# A minibinder against a bacterial DUF1801 domain-containing protein

The binder covers a stretch of β-strands and adjoining loops on a bacterial DUF1801 domain-containing protein. This surface mixes aromatic and aliphatic side chains with positively charged lysines and arginines. Every structure and binding effect described here comes from computation, and nothing has been measured.

Target sequence: MKTTANPKIDAWLDRAVQWQVEMRALRKILLQLPLQEELKWAKPCYTANGKNIVIMQPFKQQLALLFFQGSRLSDPAGVLCEQGPNSRLARRLEFTSVAGIEKLKPLVQNYV

Starting binder, 74 residues: SSDDFADVDNMSREELVERMAEAFEELVDKGAEDIFSEMLEYFEVVNPSLRDRLLNDPELVREVIAAARRRRAQ

Backbone model:
């Protein structure tokens, strides 16, 4: 069961000044998962069963997926950012290219 | 300016309130407790220092909610 594309996210991506190609590639992966797509906090947010699962967050130096507590926490590839003494930092996947996004597609699919 | 709360040290309180109000404008139909809960959840993943600030400054929370409601009305 796939995510229905949300026109608000279409418009948000059309306005993107950085990471647009990368965000479209990442969205394509997320749309194949059983999530709801919403615009929350002026960012694409993906939810399931009334819970926030992941947000797509562009930064100046990288594009990120920021995972909430409701997401699965397995990291067999060891690519999530380290959680230090401040355990409140979200688990993240970070990307700088479409190639990097495609390489991590199975991991993104697993975290849902 | 660019990275949603990445450069908050250079924002005045008024500027921070405005930026948060923009981010939470879509939630203004919710009650204040629900909006606050969403703010804490968001900043837990985006900027934990701001989450802590919101917990310690309930007036800031009220200012943001009021500003978000004003933006929606425009």
């Amino acid at each position: 069961m796939k995510t229905t594309a949300n026109p608000k996210i279409d418009a948000w991506l059309d306005r993107a000044v950085q990471w647009q190609v990368e965000m479209r590639a990442l969205r394509k992966i997320l749309l194949q998962l059983p999530l709801q797509e919403e615009l929350k906090w002026a960012k694409p947010c993906y939810t399931a069963n009334g819970k926030n699962i992941v947000i797509m967050q562009p930064f100046k130096q990288q594009l990120a997926l920021l995972f909430f507590q409701g997401s699965r926490l397995s990291d067999p590839a060891g690519v999530l950012c380290e959680q230090g003494p401040n355990s409140r930092l979200a688990r993240r996947l970070e990307f700088t290219s479409v190639a990097g996004i495609e390489k991590l597609k199975p991991l993104v699919q697993n975290y849902v | 300016s660019s990275d949603d709360f990445a450069d908050v040290d250079n924002m005045s309180r008024e500027e921070l309130v405005e930026r948060m109000a923009e981010a939470f404008e879509e939630l203004v139909d919710k009650g204040a407790e629900d909006i606050f809960s969403e703010m804490l959840e968001y900043f837990e993943v985006v900027n934990p220092s701001l989450r802590d600030r919101l917990l310690n400054d309930p007036e800031l929370v009220r200012e943001v909610i009021a500003a978000a409601r004003r933006r929606r009305a425009q």

In the starting model, the binder's N-terminal loop lies by target K43 and K60, and helix 1 leans on target W41. Helix 2 crosses target N52, I55, L66 and F68, while the start of helix 3 meets the loop carrying target R88. All edits are to the binder, and each trial is made on the best design so far and compared with it.

## Helix 2 and the R88 loop

Trial 1 makes D3E and E44H. Binder D3, in the N-terminal loop, rests against target K60 and hydrogen-bonds to its backbone, while E44 in helix 2 lies against target R88. What the pair does, in the prediction, is leave binding about as it was, so it is not kept. E3 finds no steady partner, H44 shifts to target L89, and binder P48 loses touch with R88. The original contacts at positions 3 and 44 appear dispensable.

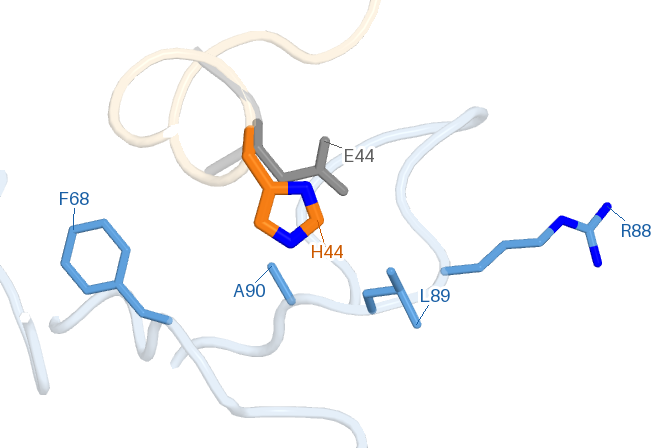
E44H beside target F68, R88, L89 and A90, with the old side chain in gray, the new one in orange and target residues in blue. Throughout, dashed lines are the polar contacts of just the one model drawn; the text goes by what most predictions agree on, which may be fewer bonds.

Trial 2 combines E44F and V45S in helix 2. E44 touches target R88, and V45 sits against target L66 and F68, with a backbone hydrogen bond to R92. Built from the best design so far, this variant is predicted to be the weaker binder and is dropped. The model cannot place it reliably. A small polar serine would cover L66 and F68 poorly, though the bulky F44 may also contribute.

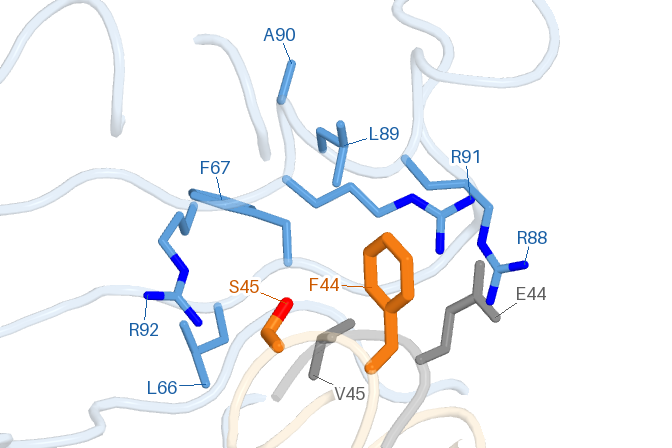
V45S and E44F near target L66, R88, L89 and R92.

Trial 3 makes E38R and E41Y, also in helix 2. E38 only grazes target K40, W41 and N52, whereas E41 hydrogen-bonds to N52 and lies against both N52 and F68. Under these edits, predicted affinity goes down, and the variant is set aside. Its position on the target is uncertain. An arginine near target K40 could be repelled, but this trial cannot separate the two edits.

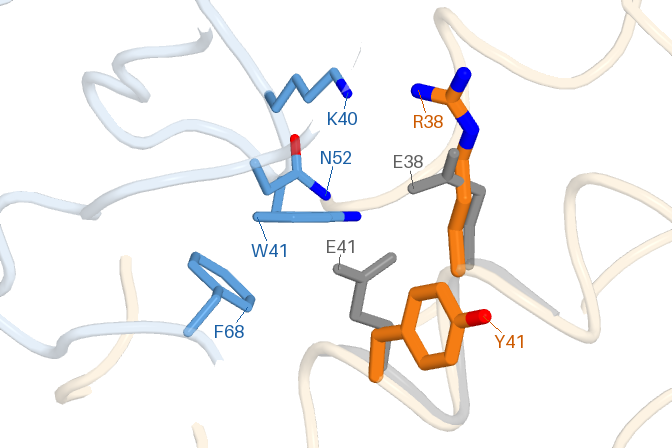
E41Y and E38R, laid onto the earlier design's pose, near target K40, W41, N52 and F68.

Trial 4 pairs E44V with D52E. Both old residues meet target R88: E44 rests against it, and D52 in helix 3 forms a salt bridge with it. With the pair introduced, computed affinity holds roughly steady, and the starting design stays. V44 just brushes target A90, E52 has no lasting contact, and binder P48 again leaves R88. Since these losses cost so little, R88 is probably a minor anchor.

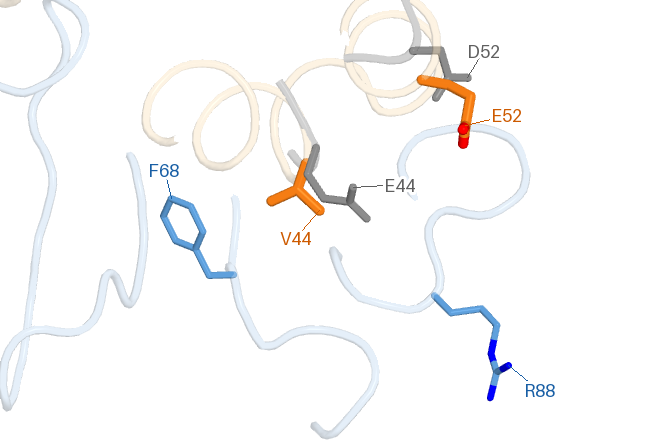
E44V and D52E near target F68 and R88.

## The N-terminal loop and helix 2

Trial 5 is D4S alone. Binder D4 lies against target K43 and forms a salt bridge with it. In predicted binding, D4S against the best design so far is about a tie, and the edit is not adopted. S4 touches target F59 instead, while binder D3 stops leaning on K60 and gains a backbone hydrogen bond to K43. The loop seems able to trade one set of contacts for another.

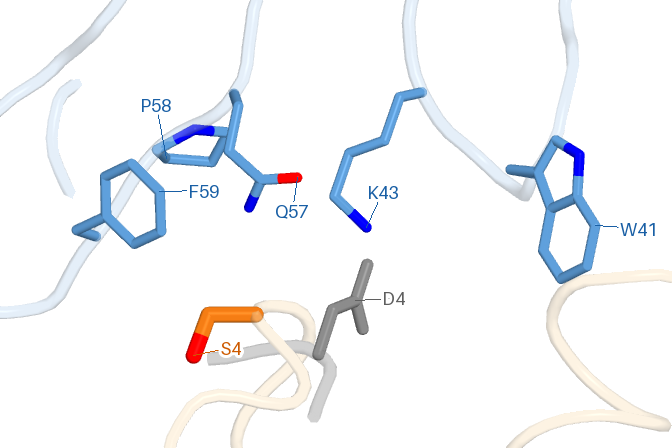
D4S among target W41, K43, Q57, P58 and F59.

Trial 6 makes E41I and E44M, replacing the glutamate that bonds to target N52 and the one beside target R88. Once they are introduced, the modelled interaction weakens, and the variant is discarded. No dependable binding geometry emerges. Position 44 has already accepted histidine and valine, so suspicion leans toward I41, whose side chain cannot hydrogen-bond to N52. Neither edit is tested alone, however.

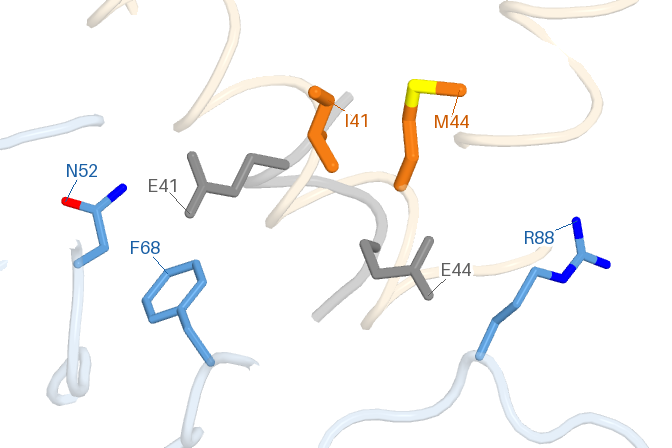
E41I and E44M, laid onto the earlier design's pose, near target N52, F68 and R88.

Trial 7 makes D4E and R51S. D4 forms the salt bridge to target K43, and R51 in helix 3 sits close to the like charge of target R88. What these edits do is reduce predicted binding, so neither is kept. The model finds no trustworthy placement. The contacts do not explain this, since E4 retains its charge and S51 should relieve a repulsion.

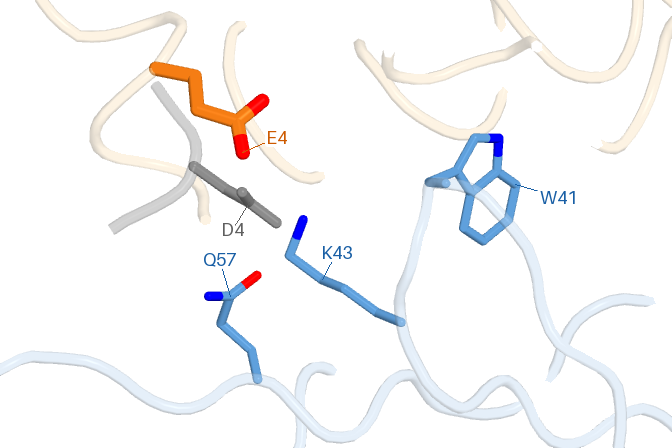
D4E near target W41, K43 and Q57.

Trial 8 combines D4Q with Y42E. D4 pairs with target K43, and Y42 in helix 2 rests on target W41 and I55. The resulting variant is expected to bind more weakly than the best design so far and is dropped. Where it would sit is unclear. Serine has shown that position 4 can do without its charge, so the likelier cause is a carboxylate replacing a ring on a nonpolar patch.

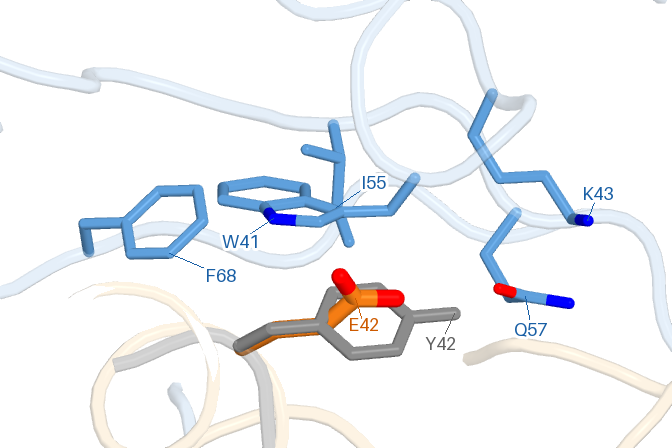
Y42E, laid onto the earlier design's pose, among target W41, K43, I55, Q57 and F68.

Trial 9 makes D3N and E38R. D3 bonds to the backbone of target K60, and E38 lightly touches target K40, W41 and N52. Under this pair, computed affinity falls, and the starting design remains. The complex again cannot be modelled with confidence. E38R is shared with trial 3, which makes it a suspect, though both edits here make the binder more positive against a lysine-rich surface.

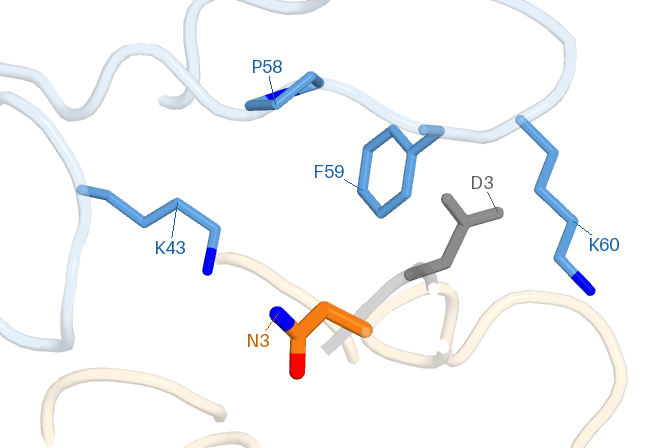
D3N near target K43, P58, F59 and K60.

## Around W41 and the edge of the site

Trial 10 makes S2D and Y42F. S2, near the N-terminus, has no steady target contact, and Y42 lies on target W41 and I55. With both introduced, predicted affinity stays about level, and they are not carried forward. D2 remains free, while F42 keeps W41 and I55 and also touches target K43. Taken with trial 8, this suggests that the ring matters more than its hydroxyl.

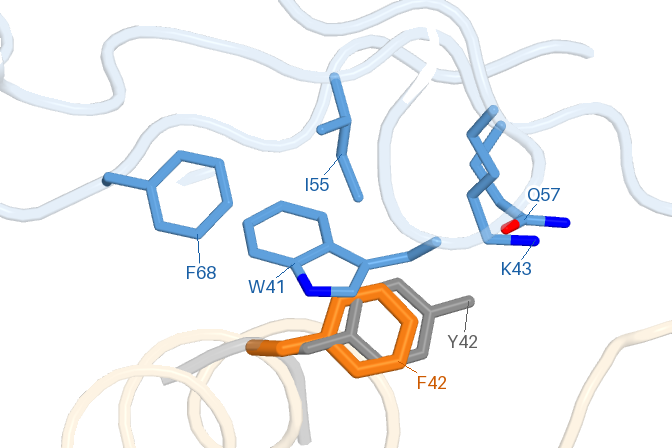
Y42F among target W41, K43, I55, Q57 and F68.

Trial 11 is P48K. This proline, at the start of helix 3, rests against target R88 and L89. Set against the best design so far, P48K comes out about even in predicted binding and is left behind. K48 only skims target N86 and S87, and binder A23 gains a backbone-to-backbone hydrogen bond with target A42. The new bond may offset the loss, or the R88 loop may simply contribute little.

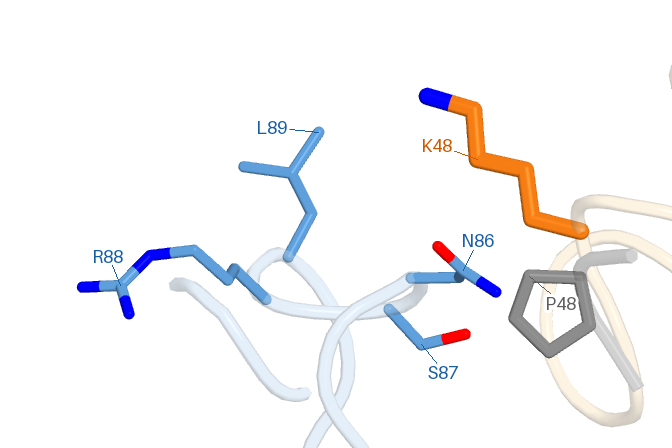
P48K beside target N86, S87, R88 and L89.

Trial 12 makes A23W and V45K. A23 in helix 1 touches target W41, and V45 covers target L66 and F68. Once these edits are in, the predicted interaction weakens, and both are dropped. The variant has no reliable docked position. Tryptophan may be too large at position 23, and lysine brings a charge to the nonpolar patch where serine also accompanied a loss. Either could be responsible.

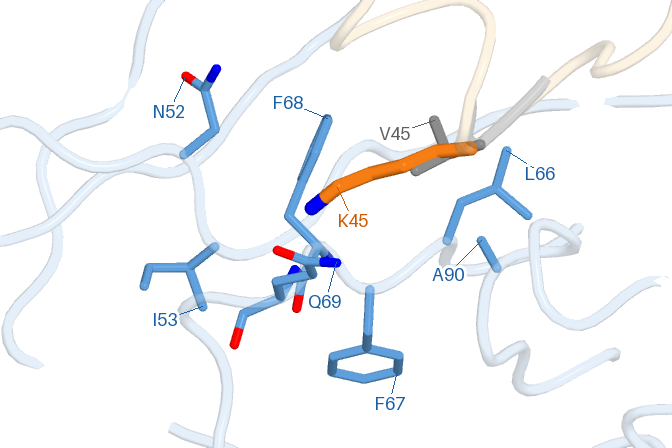
V45K, laid onto the earlier design's pose, near target N52, L66, F68 and A90.

Trial 13 makes A6E and L27H. A6, in the N-terminal loop, has no steady contact, and L27, in the loop after helix 1, just reaches target W41. What the pair does is boost predicted binding, and it becomes the best design so far. E6 lies against target F59. H27 rests on target K40 and W41 and hydrogen-bonds to the W41 backbone, as leucine's side chain cannot. Both positions now engage the target, so either or both may supply the gain.

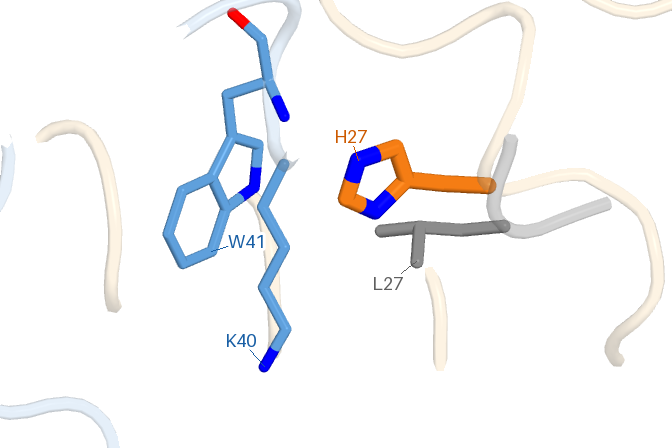
L27H beside target K40 and W41.

## The strands near L66 and their neighboring loops

Trial 14 is V46T, in helix 2. In the design carrying E6 and H27, V46 touches target L66 and makes a backbone hydrogen bond to R92. The V46T variant is predicted to be the weaker binder and is not kept. T46 still meets L66, but the R92 bond disappears, and new contacts from binder E6 and D7 to target K60 do not compensate. Threonine is close to valine in shape, so its hydroxyl probably suits this nonpolar spot poorly.

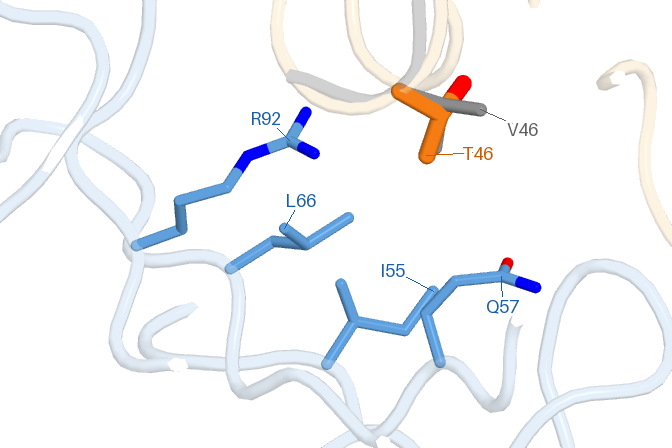
V46T near target I55, Q57, L66 and R92.

Trial 15 is E41R. Binder E41 hydrogen-bonds to target N52 and lies against N52 and F68. Under E41R, modelled affinity goes down, so glutamate stays. R41 keeps F68 but loses N52, and binder H27 slips off target K40. The missing hydrogen bond is a plausible cause, perhaps compounded by added positive charge facing a basic surface.

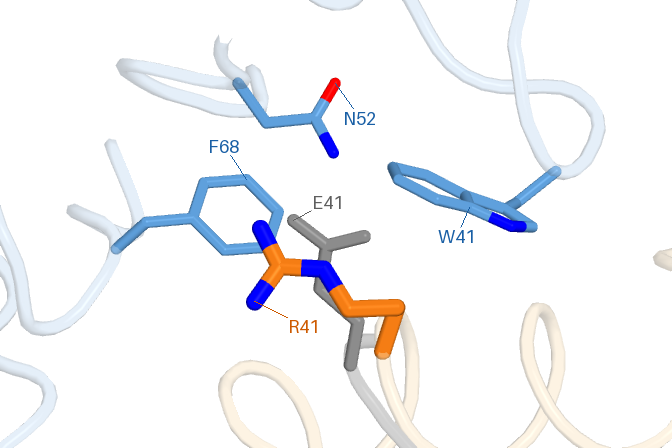
E41R near target W41, N52 and F68.

Trial 16 is V46L, again replacing the valine that touches target L66 and bonds through its backbone to R92. With V46L introduced, predicted affinity rises, and the edit is carried forward. L46 keeps both contacts and extends to target Q57 and F59. Binder E6 gains a hydrogen bond to the K60 backbone, and Y42 gains one to K43. Read alongside threonine, this suggests room for a longer side chain that stays nonpolar.

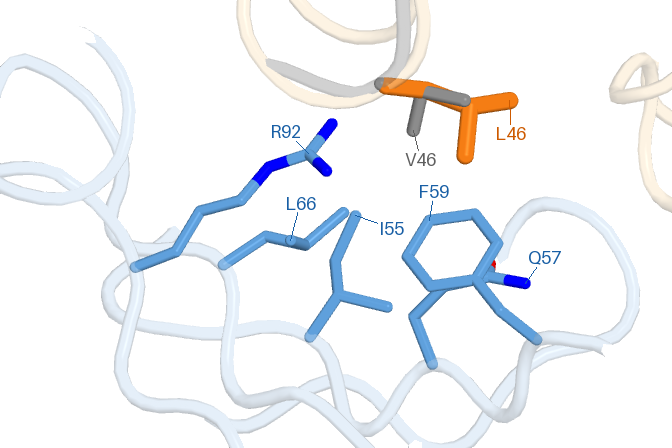
V46L among target I55, Q57, F59, L66 and R92.

Trial 17 is E6A, restoring the starting residue. E6 now lies against target F59 and hydrogen-bonds to the K60 backbone. Between E6A and the best design so far, the predicted advantage goes to the latter, and E6 stays. A6 has no steady contact, and binder Y42 loses its bond to K43. Binder D3 takes over at K60, apparently without making up the difference. This single edit shows that E6 contributes in the present design, probably by holding the loop to F59 and K60.

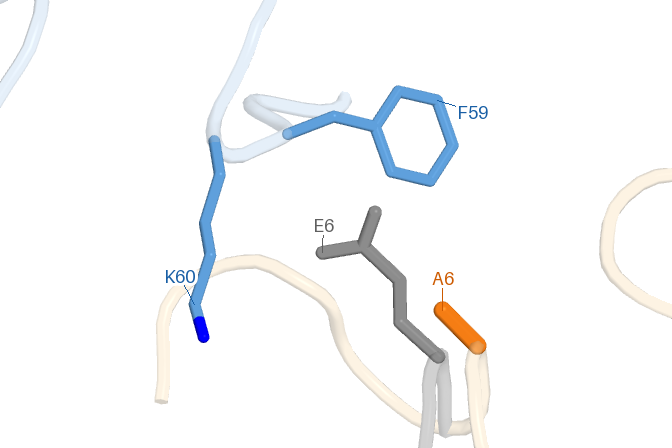
E6A beside target F59 and K60.

Trial 18 makes A23V and E41Y. A23 now only brushes target W41 and A42, while E41 bonds to target N52 and touches F68. Once the pair is introduced, the predicted interaction strengthens greatly, and both edits are kept. V23 settles against target W41. Y41 retains the N52 hydrogen bond and lies against W41, N52 and F68. Binder E38 now touches and hydrogen-bonds to W41, and Y42 rests against K43.

The gain plausibly comes from enclosing target W41 more fully, though neither edit is isolated. E41Y also appears in the weaker variant of trial 3, where E38R accompanies it and E6, H27, L46 and V23 are absent. Its value may therefore depend on its neighbors, particularly E38.

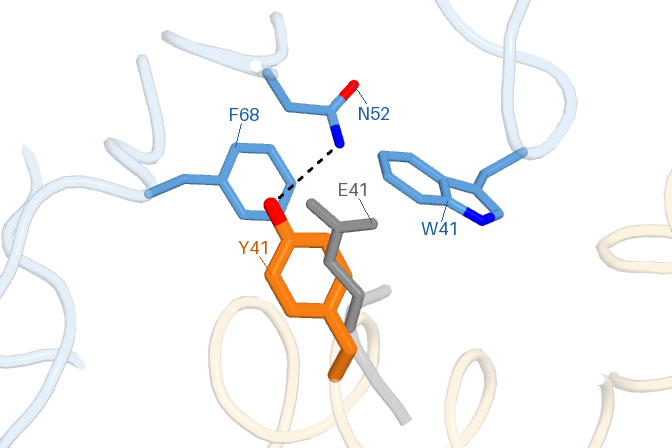
E41Y among target W41, N52 and F68.

## The resulting interface

The best design overall comes from trial 18 and carries A6E, A23V, L27H, E41Y and V46L. It is predicted to bind far better than the start, and its interface is modelled with confidence.

Final binder: SSDDFEDVDNMSREELVERMAEVFEEHVDKGAEDIFSEMLYYFEVLNPSLRDRLLNDPELVREVIAAARRRRAQ

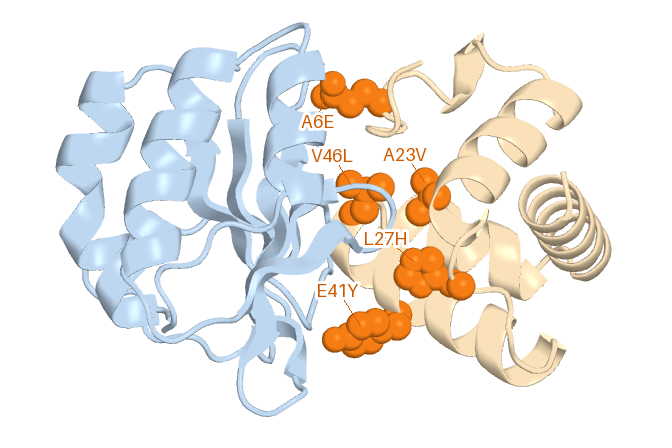
The whole final complex, with the target in pale blue, the binder in pale orange and side chains that differ from the start as orange spheres.

## What this target wants

The predictions favor a binder that surrounds target W41. Binder V23 and F24 supply nonpolar contact, H27 and E38 add hydrogen bonds, and Y41 and Y42 bring aromatic rings. Position 41 does best with a side chain that can also bond to target N52. Position 42 accepts phenylalanine as well as tyrosine, at least in the starting design.

Further along helix 2, the models favor nonpolar residues: valine at 45 over target L66 and F68, and leucine at 46 reaching Q57 and F59. In the N-terminal loop they favor glutamate at 6, against target F59 and K60, where binder D4 also ends up forming a salt bridge. Positions 44, 48 and 52, facing the R88 loop, tolerate some substitutions with no clear predicted gain.

The clearest things to avoid, each predicted to weaken binding as a single edit, are arginine at 41, threonine at 46 and alanine at 6. Arginine at 38, isoleucine at 41, glutamate at 42, serine or lysine at 45 and tryptophan at 23 also look unfavorable, though each is seen only alongside another edit.